# Nanobody design against the CENP-V/GFA domain-containing protein from Oomycota

Target sequence: MDKTVVSHSGACHCKRVKFEFDAEGDLVAFDCNCSICAMKRNIHTIVPKTAFRLLEGEDVLTTYTFNTHIAKHKFCSVCGVATRFIARINPEAVGITIACIAPGTLNNVVVQTYDGRNLLSTVS

Starting nanobody: QVQLQESGGGLEQAGDSLRLSCAASGLTISRYDMGWFRQAPGKEREFVAYISYSGKRPYYTNSVKGRFTISRDNAKNTVYLQMNSLKPEDTAVYYCARSRTYLFIPEENLYDYWGQGTQVTVSS

Every structure and binding effect described here is a computer prediction; none of these nanobodies has been made or tested in a laboratory.

## Trial 1: Y53T and Y113W

The mutations are Y to T at position 53, in CDR2, and Y to W at position 113, late in CDR3. Together they make predicted binding weaker, so the starting design remains the running best. Y53 lies against the target's P48 and E92, and its side chain hydrogen-bonds to the backbone of E92. T53 only grazes E92. W113 keeps a slight touch on M1, as Y113 had, but loses D2 and K3. The smaller T53 probably leaves P48 uncovered, though the pair cannot be separated.

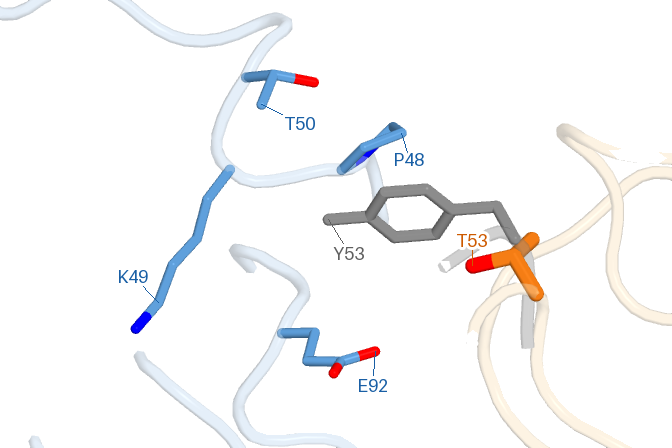
Close-up of Y53T with target residues P48, K49, T50 and E92; the old side chain is gray, the new one orange and the target blue. The close-ups each come from a single predicted structure, whose polar contacts are dashed; some don't hold up in repeat predictions, and the text doesn't count them.

## Trial 2: R31Y

Here a single mutation changes R to Y at position 31, in CDR1. Predicted binding is weaker, and the starting design stays in place. The R31 side chain hydrogen-bonds to the backbone of the target's D22. Y31 loses that bond and makes only slight contact with P48. The likely cost is the lost polar contact, which the aromatic ring does not replace.

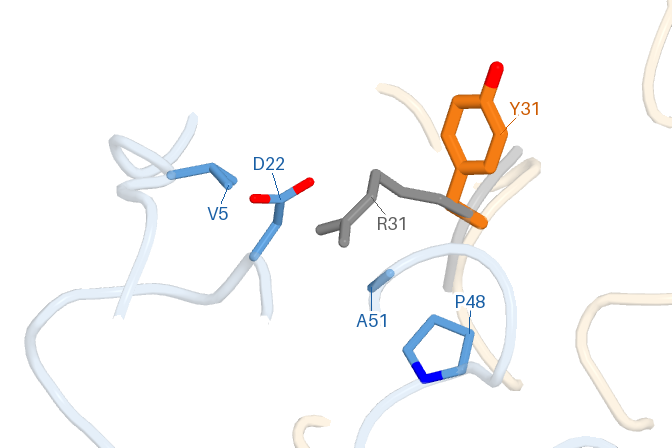
Close-up of R31Y with target residues V5, D22, P48 and A51.

## Trial 3: S52A, R100I, L103G and F104I

Four mutations arrive together: S to A at position 52 in CDR2, and R to I at 100, L to G at 103 and F to I at 104 in CDR3. Predicted binding is much weaker, and the running best is unchanged. The model gives no reliable placement for this variant, so its new contacts cannot be read. In the starting design, S52 hydrogen-bonds to E92, R100 rests on V28, L103 fills a space between F30, I46 and Y114, and F104 lies on L120. Glycine has no side chain to fill L103's place, which may contribute, but the four effects cannot be told apart.

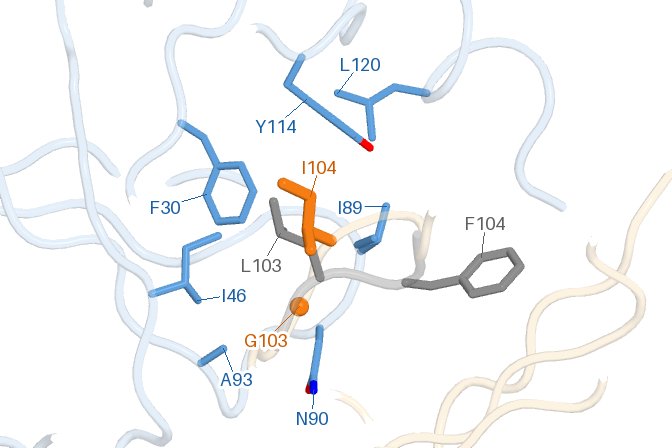
Close-up of L103G and F104I with target residues F30, I46, I89, N90, A93, Y114 and L120.

## Trial 4: Y53P, K56G, E107T and N109G

This set changes Y to P at position 53 and K to G at 56, both in CDR2, plus E to T at 107 and N to G at 109 in CDR3. The prediction is much weaker binding, and the starting design is kept. Again the model cannot settle on a pose. What is at stake is clearer: Y53 contacts P48 and E92, and N109 hydrogen-bonds to Q112, while K56 has only a light touch on E92 and E107 has no lasting contact. Proline and glycine cannot supply the polar side-chain groups they replace, a plausible but unisolated cause.

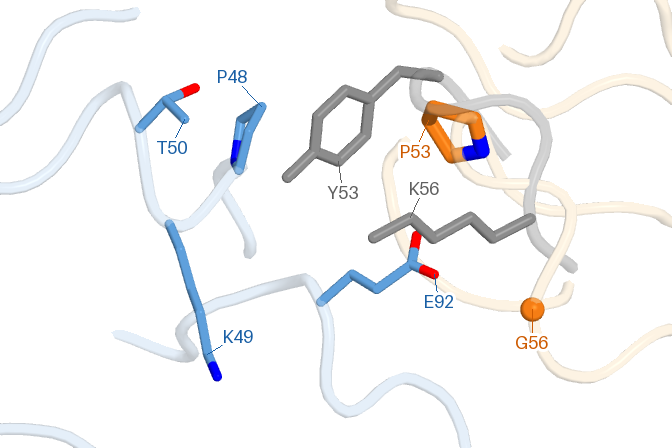
Close-up of Y53P and K56G with target residues P48, K49, T50 and E92.

## Trial 5: L27I, R31T, R100G and L110I

The mutations are L to I at position 27 and R to T at 31, in CDR1, with R to G at 100 and L to I at 110, in CDR3. Predicted binding falls to much weaker, so nothing is carried forward. T31 and G100 have no steady contact with the target, so the links from R31 to D22 and from R100 to V28 are gone. I27 and I110 make only slight contacts, with D2 and Q112. Y50 gains a hydrogen bond to N90, and F47 and Y59 gain contacts with V123 and S124. Those gains apparently do not compensate for two emptied positions.

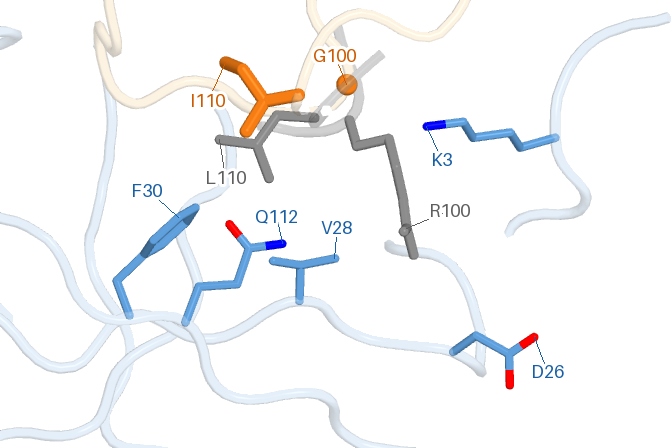
Close-up of L110I and R100G with target residues K3, D26, V28, F30 and Q112.

## Trial 6: Y32S, T101V, P106I and L110I

One mutation falls in CDR1, Y to S at position 32; three fall in CDR3, T to V at 101, P to I at 106 and L to I at 110. Much weaker binding is predicted, leaving the running best as it was. T101 sits on F30, while Y32 and L110 have only light contacts and P106 has no steady one. With no trustworthy pose for the variant, the contacts do not explain the size of the drop or which mutation causes it.

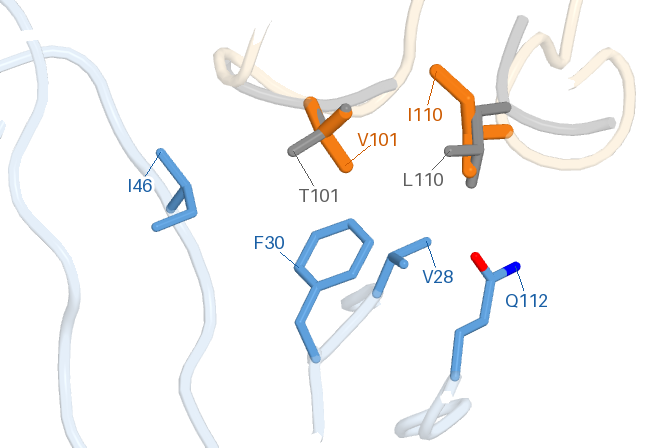
Close-up of T101V and L110I with target residues V28, F30, I46 and Q112.

## Trial 7: R57P and I105L

R becomes P at position 57, in CDR2, and I becomes L at position 105, in CDR3. The pair is predicted to bind more weakly, and the starting design holds. L105 keeps the contacts of I105 with F30 and Y114. P57, however, loses R57's contact with P91, and nearby Y59 loses its side-chain hydrogen bond to the backbone of I89. The loss around position 57 is the likelier reason, although the two mutations are not tested separately.

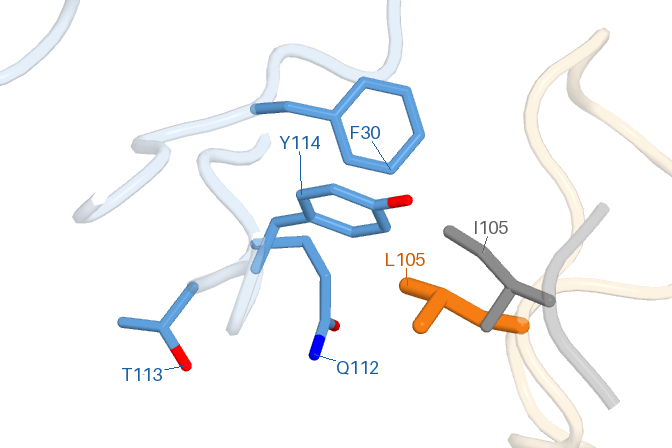
Close-up of I105L with target residues F30, Q112, T113 and Y114.

## Trial 8: Y59E and Y102R

Two tyrosines change: Y to E at position 59, in CDR2, and Y to R at position 102, in CDR3. Predicted binding is much weaker, and neither mutation is kept. Y59 touches V123 and hydrogen-bonds to the backbone of I89; Y102 covers I46, V47 and P48, while its own backbone hydrogen-bonds to N90. The variant has no dependable pose. Charged side chains probably suit these largely nonpolar surroundings poorly.

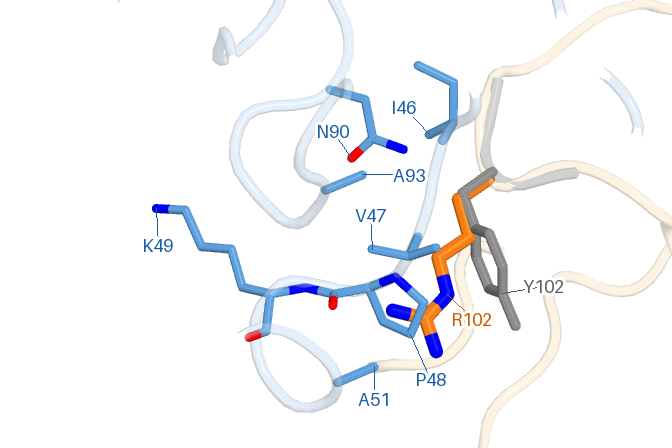
Close-up of Y102R, laid onto the earlier design's pose, with target residues I46, V47, P48, K49, A51, N90 and A93.

## Trial 9: Y102W

Position 102 now changes alone, from Y to W. Predicted binding is stronger, and W102 becomes part of the running best. The listed contacts are the same before and after: I46, V47 and P48 beside the side chain, and a hydrogen bond from the backbone to N90. Tryptophan's larger aromatic surface may cover the nonpolar patch better, but the contacts themselves do not show it.

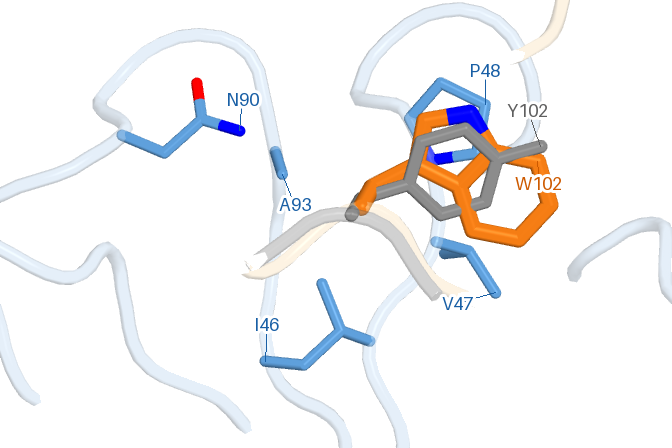
Close-up of Y102W with target residues I46, V47, P48, N90 and A93.

## Trial 10: R57V and L103V

The mutations are R to V at position 57 and L to V at position 103. Predicted binding is essentially unchanged, so the W102 design remains the running best. In that design R57 touches P91 and E92 and forms a salt bridge with E92; V57 keeps only the contact with E92. V103 still reaches F30, I46 and Y114. R100 loses V28, while Y59 gains L120, F104 gains L119, and Y60 gains a backbone hydrogen bond with S124. The gains may roughly balance the losses.

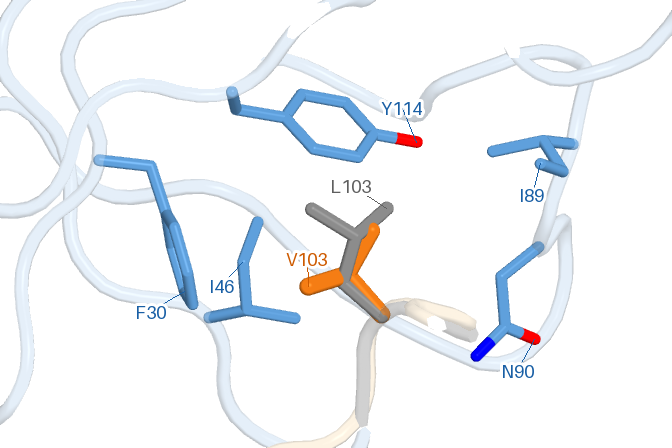
Close-up of L103V with target residues F30, I46, I89, N90 and Y114.

## Trial 11: R100Y

In CDR3, R to Y at position 100 is tested alone. It gives weaker predicted binding and is not carried forward. Y100 keeps R100's contact with V28, no longer places a positive charge near K3, and gains a hydrogen bond to Q112. R31 also bonds to the backbone of D22. Yet Y59 loses I89, I105 loses F30, and N109 loses its own bond to Q112. The local gain seems to be outweighed by losses around it.

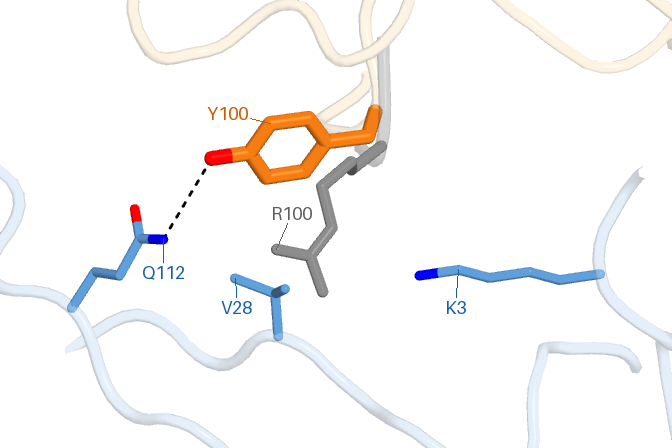
Close-up of R100Y with target residues K3, V28 and Q112.

## Trial 12: W102F and F104Q

Next come W to F at position 102 and F to Q at position 104. The double mutant is predicted to bind more weakly, and the running best stands. F102 preserves every listed contact of W102. Q104 gives up F104's place on V123 for a slight touch on I89; Y59 loses its contacts with I89, and N109 its bond to Q112. A polar side chain at 104 is probably a poor match for V123, but the smaller ring at 102 may also matter.

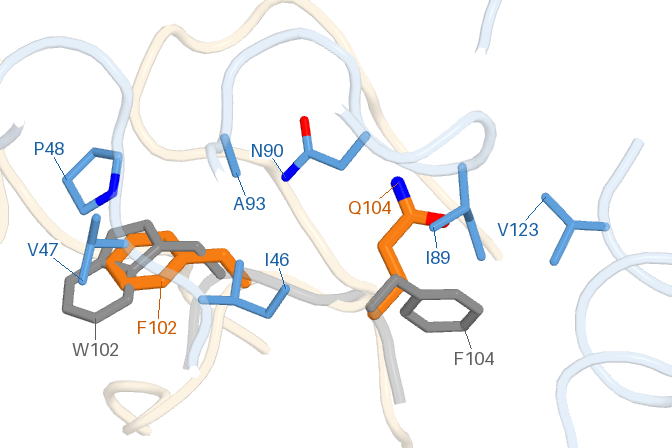
Close-up of W102F and F104Q with target residues I46, V47, P48, I89, N90, A93 and V123.

## Trial 13: Y113K

Y to K at position 113 is the only mutation. Predicted binding is weaker, and Y113 is retained. Its side chain hydrogen-bonds to the backbone of M1, whereas K113 has no steady contact. Contacts from V2 to M1 and from L27 and T28 to D2 disappear too, despite new ones from F104 to L119 and Y114. Losing the tyrosine's anchor probably loosens the hold on the target's first residues.

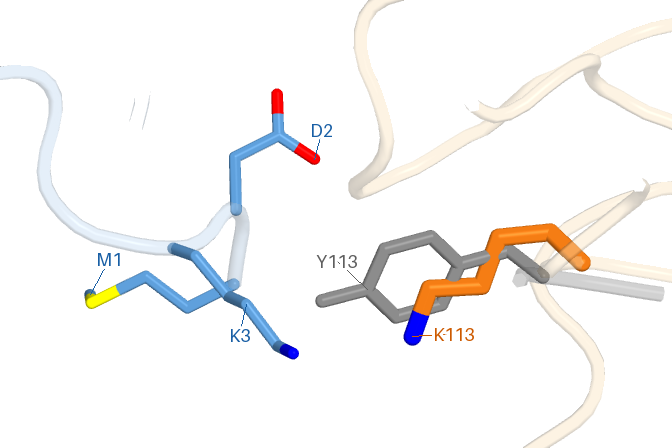
Close-up of Y113K with target residues M1, D2 and K3.

## Trial 14: S52N and R57I

Two CDR2 mutations are combined, S to N at position 52 and R to I at position 57. Predicted binding is stronger, and both enter the running best. N52 keeps the hydrogen bond to E92. I57 gives up R57's salt bridge with E92 but touches N90, P91 and E92, while K56 now forms a salt bridge with E92. Y50 gains a bond to N90, and Y59 reaches L120. Position 57 may do well with a nonpolar side chain when a neighbor supplies the charge.

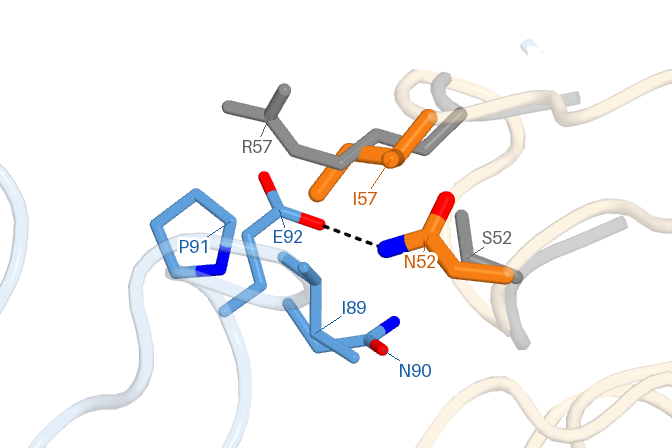
Close-up of R57I and S52N with target residues I89, N90, P91 and E92.

## Trial 15: K56R, P58T, L103I and F104L

This group changes K to R at position 56 and P to T at 58, in CDR2, with L to I at 103 and F to L at 104, in CDR3. Predicted binding is stronger again, and all four are carried forward. R56 keeps the salt bridge with E92 and lies closer against it. T58 loses a faint touch on S124. I103 retains F30, I46, I89 and Y114; L104 retains L119 and V123, though its backbone hydrogen bond moves from N90 to Y114. N62 gains a backbone bond with T122, and L110 gains V28. Preserving charge at 56 and nonpolar character at 103 and 104 fits the result, without showing which mutation helps.

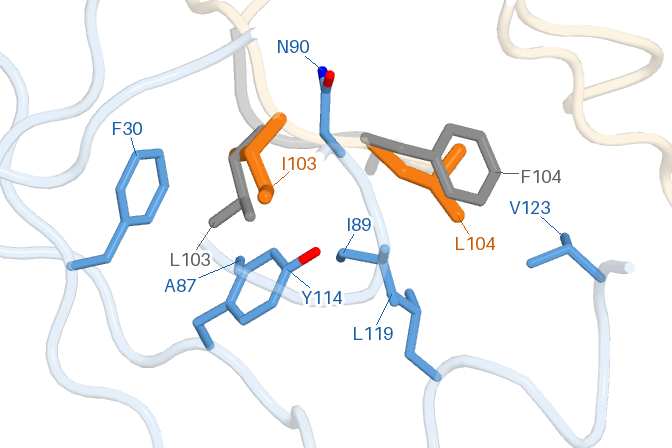
Close-up of L103I and F104L with target residues F30, A87, I89, N90, Y114, L119 and V123.

## Trial 16: N52Q

N to Q at position 52 is tested alone. Predicted binding is weaker, so N52 stays. Q52 rests against N90 and E92 but loses the hydrogen bond to E92, and I57 loses its contact with E92. Q carries the same amide group on a longer side chain, so length is the probable problem.

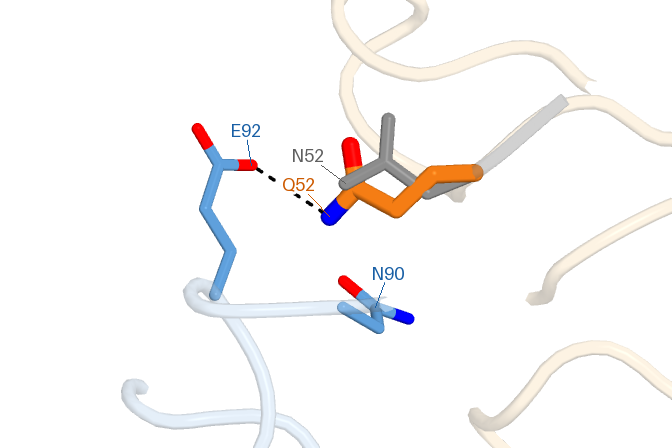
Close-up of N52Q with target residues N90 and E92.

## The final design

The overall best is the design from trial 15, whose predicted binding is much stronger than that of the starting nanobody.

Final nanobody: QVQLQESGGGLEQAGDSLRLSCAASGLTISRYDMGWFRQAPGKEREFVAYINYSGRITYYTNSVKGRFTISRDNAKNTVYLQMNSLKPEDTAVYYCARSRTWILIPEENLYDYWGQGTQVTVSS

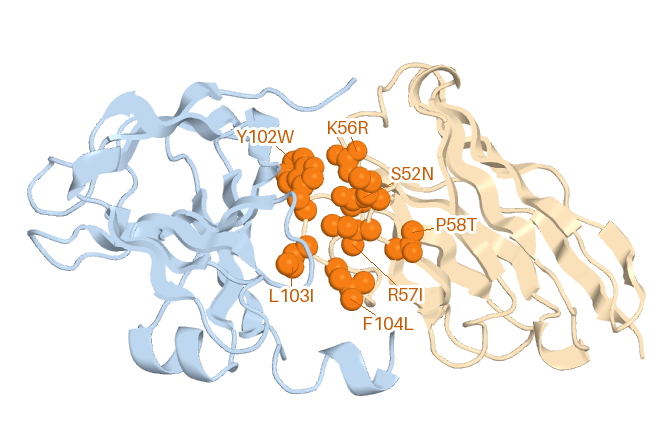
The whole final complex, with the target pale blue, the binder pale orange, and the side chains that differ from the start shown as orange spheres.

## What this target wants from a binder

The predictions favor a broad aromatic side chain at 102, over I46, V47 and P48. W beats Y there in a direct comparison; F and R appear only in weaker combinations. Beside it, 103 and 104 favor nonpolar side chains that fill the space near F30, I46, Y114, L119 and V123. I103 and L104 belong to the best design, but their separate effects are unknown; G103 and Q104 occur in weaker variants.

Around E92, the predictions favor a short hydrogen-bonding side chain at 52, with N better than Q, and a positive charge at 56. I57 works in that setting, while P57 appears only in a weaker pair. Y53 and Y59 are best kept on present evidence, though their replacements were always tested in combination.

At the other edge, R31, R100 and Y113 each lose predicted strength when changed alone, to Y, Y and K respectively. In the final model, R100 pairs with E24 and Y113 holds the backbone of M1. What to avoid, then, is emptying these positions, putting charge or polarity against the nonpolar patch, or trading a well-supported contact for a single new hydrogen bond.